# Fitting a nanobody to a TonB domain

How does a protein grip a strand and its neighbouring helix when backbone groups, hydrophobic side chains and charges of both signs all need partners? That is the problem posed by this site on a TonB C-terminal domain-containing protein from Gammaproteobacteria. All structures and outcomes here are computed, not measured.

Target: MLERTQRPRRKFISASTKEYKYASYMDAWRRKVERVGNLNYPKEAKRLNLSGSLRLDVALNKDGTINEITLRKSSGEKLLDDAAIKIVELAAPFSPFPENIENQVDVLHILRTWQFINNRSFR

Starting nanobody: EVQLVESGGGLVQPGGSLRLSCVGSGRIRIRPIMGWYRQAPGQEPEFLARITLIGKAEYADSVKGRFTISRDLAKSTVYLQMDYLKPEDTAVYYCNARGGGGDRDAWGQGTQVTVSS

Computed backbone of the complex, before any changes:
Amino acid sequence: MLERTQRPRRKFISASTKEYKYASYMDAWRRKVERVGNLNYPKEAKRLNLSGSLRLDVALNKDGTINEITLRKSSGEKLLDDAAIKIVELAAPFSPFPENIENQVDVLHILRTWQFINNRSFR
Amino acid sequence: EVQLVESGGGLVQPGGSLRLSCVGSGRIRIRPIMGWYRQAPGQEPEFLARITLIGKAEYADSVKGRFTISRDLAKSTVYLQMDYLKPEDTAVYYCNARGGGGDRDAWGQGTQVTVSS
């Protein structure tokens, strides 16, 4: 009897990813998160003039919903770390995987360093 | 392979309070939906509360107004504040991380809460 795998096919991508289908997907994903983050820039971070960067691993399901978020590197400020995670949730759901990704990948991990810059810009 | 660890259980008198904590082992992993369940001996597991990434909470009627779920996203920790405890709240309390994308739910080993005079 074949045992059904409980291990989804996972792919990890980042800004260094050159394969077009993944780079294109990540670019669209990034633009949405940046837009949402700039529209929802945390008011307390603005008031306190906080800046910083953190690295997130955002895992997506095939339907574009969030599977899991891993905080790979903290900004050192709980407020900024929490804000980045909430921005990603607010931006969800993302686009479903296009067919050429969906056929190969069950969970797509997008690794990116996010920055809160000069109390005004999230990128 | 997410491992969840509950803590904060113990013996408390009726009317008392306890705060349960649930933390993920290893790298900080944040699942969109986290929750609490309990199971008394010989009973089916009972849903108590769940919370989303943005902090939207949902409660079972049996605990609404007495229990409060919260989470610290960057620490991957979920809390259950339990107030006005009654003997019928006696159970093993479990933390849950909802699965998705073919992943199973993750469960902790449980923490005993006993409400007794």

Numbering runs sequentially along each chain. The binder's CDR1 loop pairs with the target strand, CDR2 and the framework meet the helix, and CDR3 reaches nearby polar residues. Each variant mutates the incumbent, the best binder so far.

## Variant 1

Problem: Do R29E, G101A and G102A affect binding at all?

Solution: Yes, they weaken predicted binding. Binder Arg29 lay against target Glu68, and the binder's Gly101 backbone hydrogen-bonded to target Asn61. Now no reliable pose emerges, perhaps partly because two glutamates would repel.

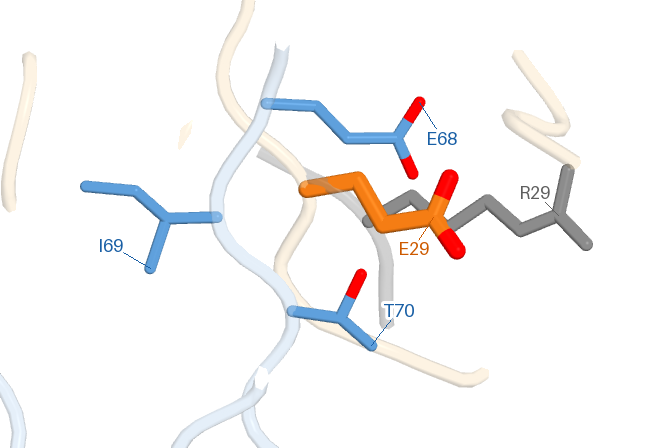
R29E is shown by target Glu68 and Thr70, with the old side chain gray, the new orange and the target's residues blue. In every panel, a dashed line is a polar contact in that particular model; only those that persist from model to model count as bonds in the text.

## Variant 2

Problem: What happens to affinity when R27Q is introduced?

Solution: Predicted affinity rises, and R27Q is kept. In CDR1, Arg27 touched target Thr70 but sat near positively charged target Arg72. Neutral glutamine rests against both, probably relieving repulsion.

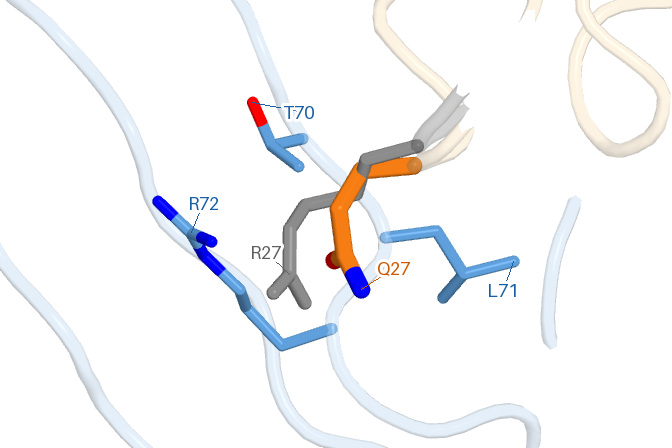
R27Q is shown by target Thr70 and Arg72.

## Variant 3

Problem: Does D103H weaken the interaction?

Solution: No, the modelled interaction is essentially unaffected, and the incumbent stays. Histidine in CDR3 gives up a salt bridge to target Arg10 but still hydrogen-bonds to target Asn67, suggesting that the charge is dispensable.

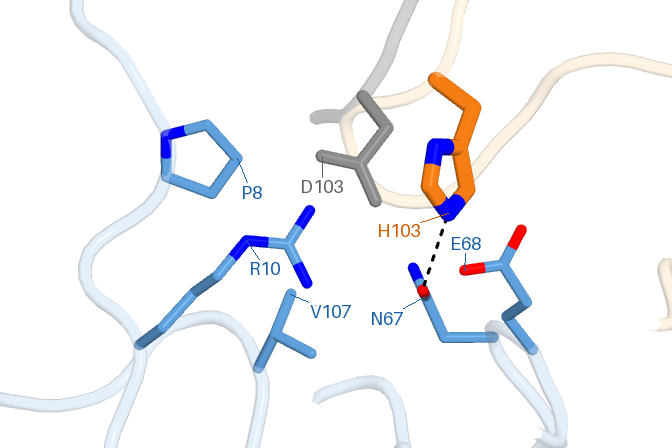
D103H is shown by target Arg10 and Asn67.

## Variant 4

Problem: Does the Q27T, I28H, G101L variant lose affinity?

Solution: Yes, much predicted affinity is lost. Binder Gln27 and Ile28 covered target Thr70 through Arg72, while binder Gly101 bonded to target Asn61. The variant cannot be placed reliably, and no single mutation can be blamed.

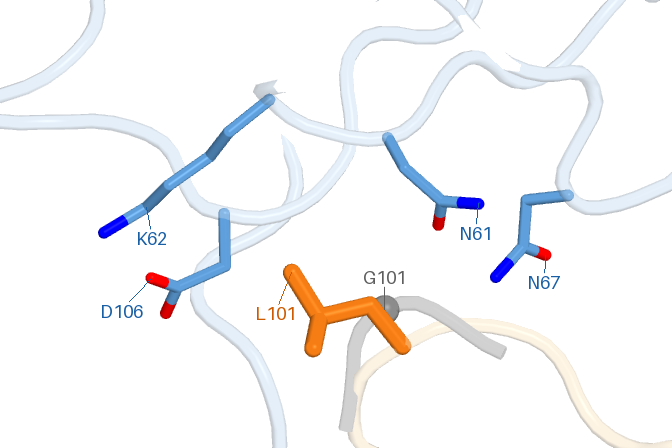
G101L is shown by target Asn61 and Asn67.

## Variant 5

Problem: Is P32Y affinity-enhancing, affinity-reducing or neutral?

Solution: Strongly affinity-reducing, by prediction. Pro32 in CDR1 nestled against target Ile66 and Asn67, and tyrosine leaves no dependable pose. Proline's compact ring may both fit this spot and brace the loop.

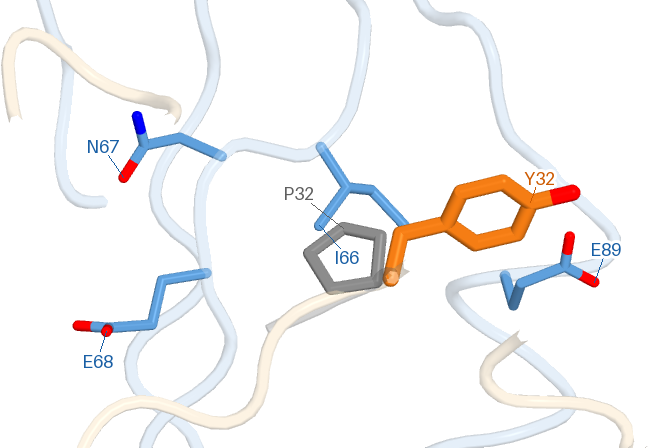
P32Y is overlaid on the earlier pose, by target Ile66 and Asn67.

## Variant 6

Problem: Should I28K, G101L and G102I go into affinity maturation?

Solution: No; they seem to undermine predicted binding. In CDR3, Leu101 now touches target Asn61 and Asp63, and Ile102 meets target Pro8 and Val107. However, binder Lys28 only grazes the strand, and several hydrogen bonds and the salt bridge to target Arg10 disappear. The added packing apparently cannot compensate.

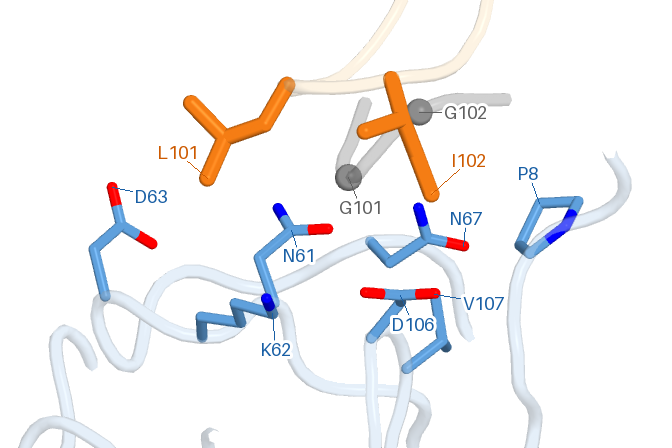
G101L and G102I are shown by target Pro8, Asn61, Asp63 and Val107.

## Variant 7

Problem: Do I28V and R29Y do anything to binding?

Solution: Yes, they greatly weaken computed binding. In the incumbent, Ile28 contacts target Leu71 and Arg29 forms a salt bridge with target Glu68. Valine is shorter and tyrosine uncharged; either could explain why no convincing pose remains.

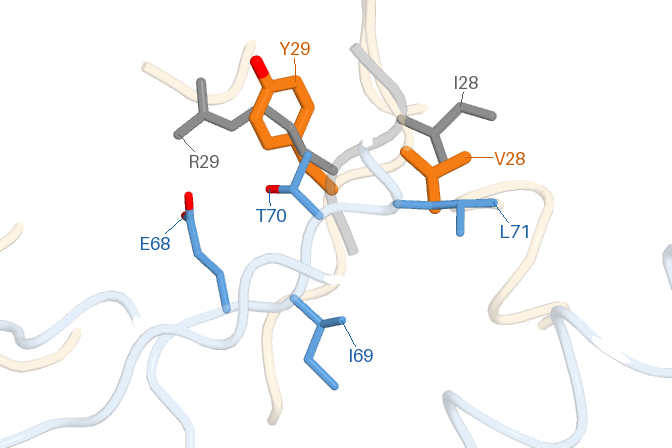
I28V and R29Y are shown by target Glu68 and Leu71.

## Variant 8

Problem: What happens to affinity with I28T, R31L and G101S?

Solution: Predicted affinity falls sharply. The original residues engaged target Leu71, Glu68 and Asn61 respectively; the new arrangement is uncertain. One plausible cost is that leucine cannot reproduce binder Arg31's salt bridge.

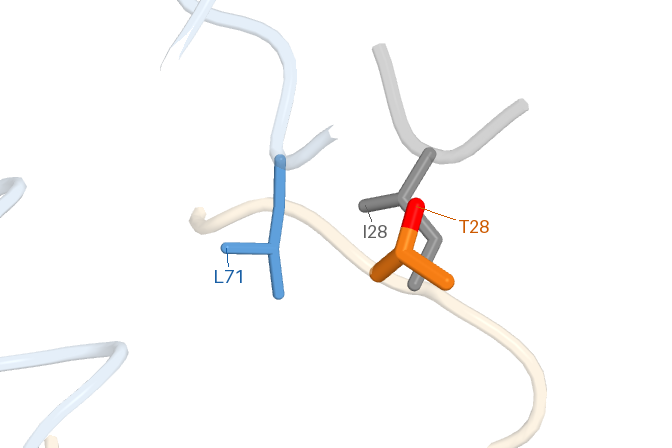
I28T is shown by target Leu71.

## Variant 9

Problem: Do I30T, P32Q and G101Y weaken the interaction?

Solution: Yes, severely, in the model. Binder Ile30 paired backbones with target Ile69 and touched target Ile85. Making it and binder Pro32 polar may spoil hydrophobic packing, while tyrosine adds bulk to CDR3, but there is no trustworthy pose to check.

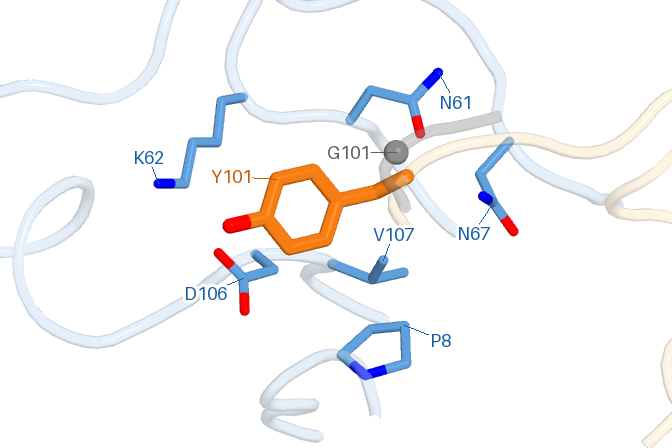
G101Y is overlaid on the earlier pose, by target Asn61 and Asn67.

## Variant 10

Problem: Does the G100P variant lose affinity?

Solution: Yes, the predicted loss is large. In CDR3, the Gly100 backbone hydrogen-bonded to target Asn67. Proline restricts backbone angles and lacks an amide hydrogen, either of which might explain why the binder finds no settled position.

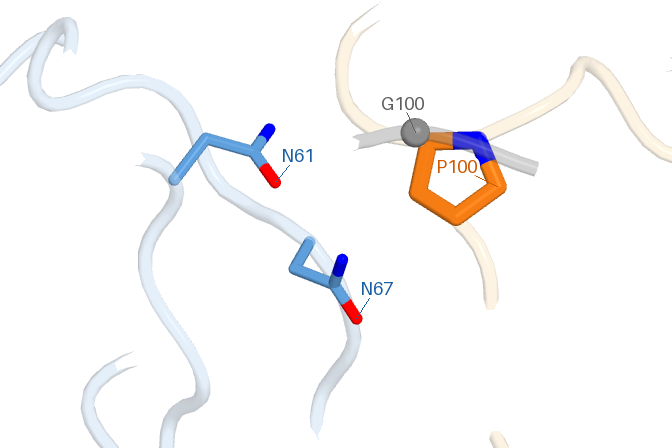
G100P is shown by target Asn61 and Asn67.

## Variant 11

Problem: Is I30T with I54L affinity-enhancing, affinity-reducing or neutral?

Solution: Markedly affinity-reducing, as computed. Binder Ile30 lay against target Ile69 and Ile85, and Ile54 in CDR2 against target Glu89. No clear pose survives. Polar threonine between two isoleucines is a reasonable suspect, though it is not tested alone.

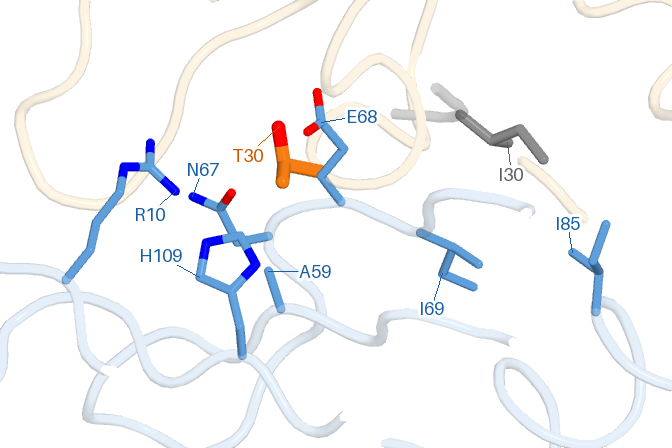
I30T is overlaid on the earlier pose, by target Ile69 and Ile85.

## Variant 12

Problem: Should R31K, L53K and G102L go forward?

Solution: No; they are expected to undermine binding badly. Binder Arg31 paired with target Glu68, binder Leu53 leaned on target Glu89, and binder Gly102 skimmed target Pro8. R31K preserves charge, so the other two are bigger chemical departures, but an unresolved pose leaves the cause open.

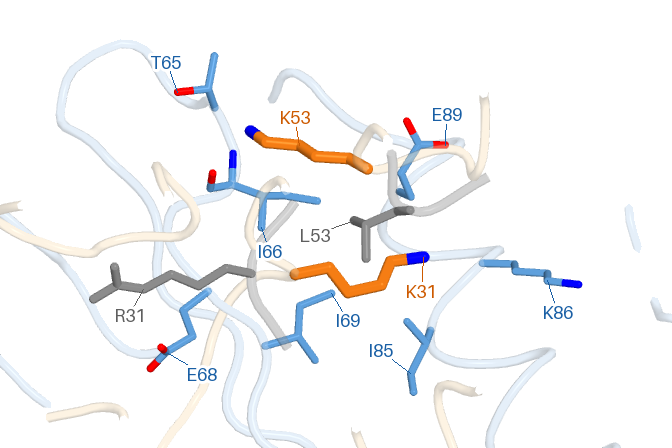
L53K and R31K are overlaid on the earlier pose, by target Glu68 and Glu89.

## Variant 13

Problem: Do G100I and D103E change binding at all?

Solution: Yes, predicted binding is far weaker. Both original residues bonded to target Asn67, and the aspartate also paired with target Arg10. The variant has no credible placement; branched isoleucine or longer glutamate may distort CDR3.

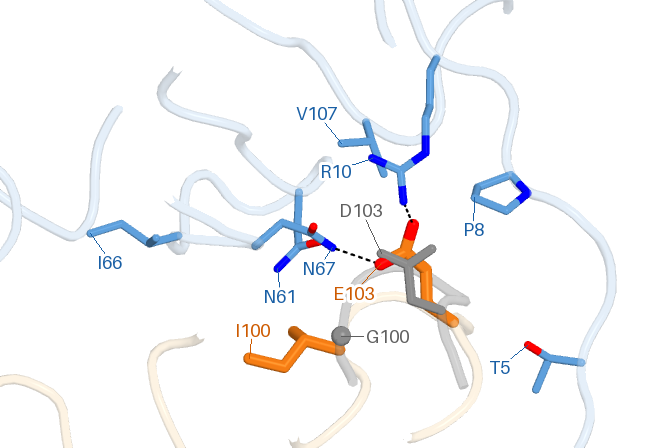
D103E and G100I are shown by target Arg10 and Asn67.

## Variant 14

Problem: What happens to affinity with I28T, R31K and D103H?

Solution: Predicted affinity rises greatly, and all three are kept. Binder Lys31 retains the salt bridge to target Glu68, while binder His103 trades target Arg10 and Asn67 for a hydrogen bond to target Asn61. Binder Thr28 loses the backbone bond to target Leu71 and only brushes the strand.

Along the helix, binder Ile54 gains target Lys86, and binder Ile30 loses target Ile85. Target Asp82 sheds both a like-charge neighbour, binder Asp72, and a hydrogen bond to binder Ala74. These mixed changes do not readily explain so large a gain, and D103H alone was neutral.

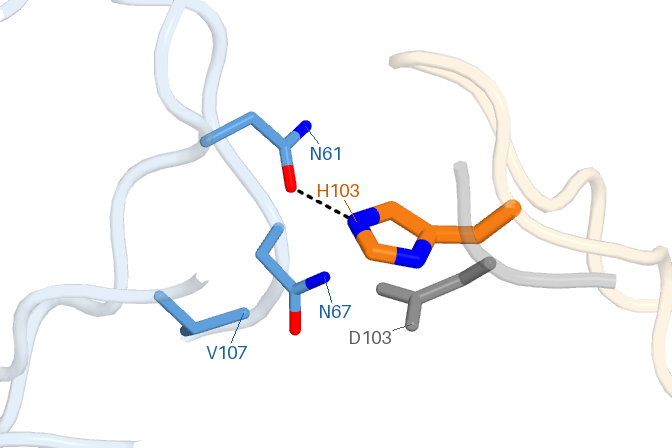
D103H is shown by target Asn61 and Asn67, with the old binder overlaid on the new pose.

## Variant 15

Problem: Do I30T, K31Y and R104F weaken the interaction?

Solution: Yes, the modelled interaction weakens drastically. Binder Ile30 and Lys31 held target Ile69 and Glu68, whereas binder Arg104 scarcely reached target Thr5. The pose becomes doubtful, plausibly because CDR1 surrenders both hydrophobic surface and charge.

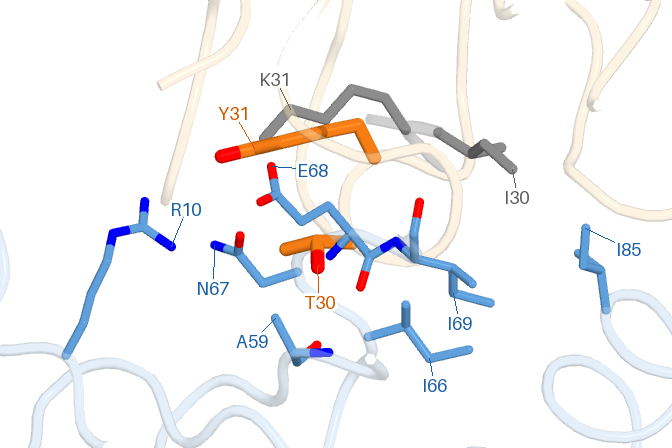
I30T and K31Y are overlaid on the earlier pose, by target Glu68 and Ile69.

## Variant 16

Problem: Does the R29H, P32W, R104Y variant lose affinity?

Solution: Yes, predicted affinity drops steeply. Mostly uncharged histidine is unlikely to maintain binder Arg29's salt bridge to target Glu68, and tryptophan may crowd target Ile66 and Asn67, where proline fitted. No firm pose distinguishes these possibilities.

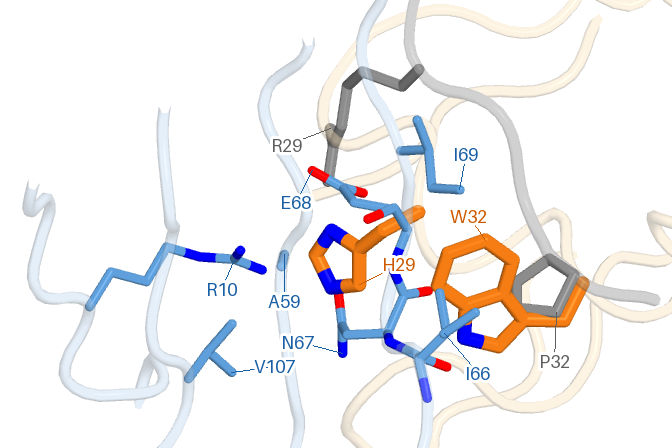
P32W and R29H are overlaid on the earlier pose, by target Ile66, Asn67 and Glu68.

## Variant 17

Problem: Is I54L with G100S affinity-enhancing, affinity-reducing or neutral?

Solution: Affinity-enhancing, by prediction, and both are kept. Binder Leu54 maintains contact with target Lys86 and Glu89 and adds hydrophobic target Leu90. Binder Gly100 hardly reached target Asn61 in the incumbent; serine, with its small hydroxyl side chain, hydrogen-bonds to that residue and to the backbone of target Ile66. Either mutation, or both, could supply the gain.

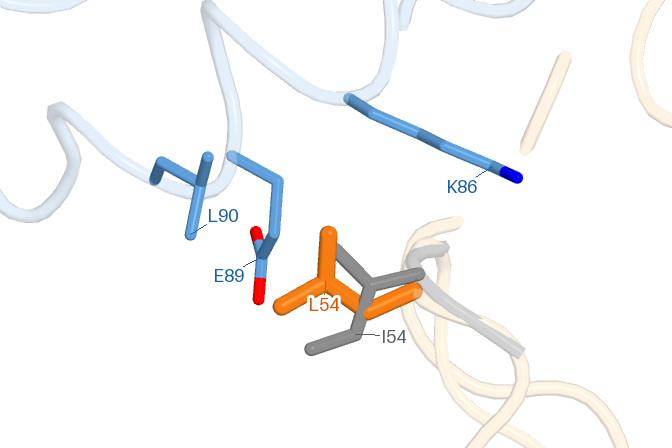
I54L is shown by target Lys86, Glu89 and Leu90.

## What this target wants

The best design carries R27Q, I28T, R31K, I54L, G100S and D103H, and is predicted to bind far better than the starting nanobody.

Final sequence: EVQLVESGGGLVQPGGSLRLSCVGSGQTRIKPIMGWYRQAPGQEPEFLARITLLGKAEYADSVKGRFTISRDLAKSTVYLQMDYLKPEDTAVYYCNARGSGGHRDAWGQGTQVTVSS

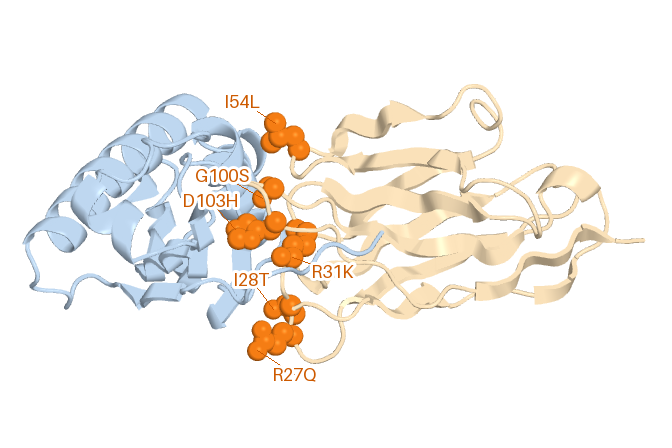
The final complex is shown with the target pale blue, the binder pale orange and the side chains changed from the start as orange spheres.

Along the strand, the predictions favor positive side chains at binder positions 29 and 31 for target Glu68, hydrophobic binder Ile30 paired with target Ile69, and compact binder Pro32 against target Ile66 and Asn67. Near target Arg72, they prefer neutral glutamine to arginine at binder position 27.

At the helix, they favor aliphatic side chains at binder positions 53, 54 and 73, with binder Asp72 pairing with target Lys78, although those two framework residues are never varied. In CDR3, the favored design offers target Asn61 two hydrogen-bonding partners, binder Ser100 and His103.

The clearest things to avoid in the binder are tyrosine at 32 and proline at 100, each predicted to be harmful alone. Combinations that put threonine at 30 or remove the positive charge at 29 or 31 also fare poorly. Such evidence needs care, because I28T, R31K and I54L each appear in a much poorer variant as well as in the best design.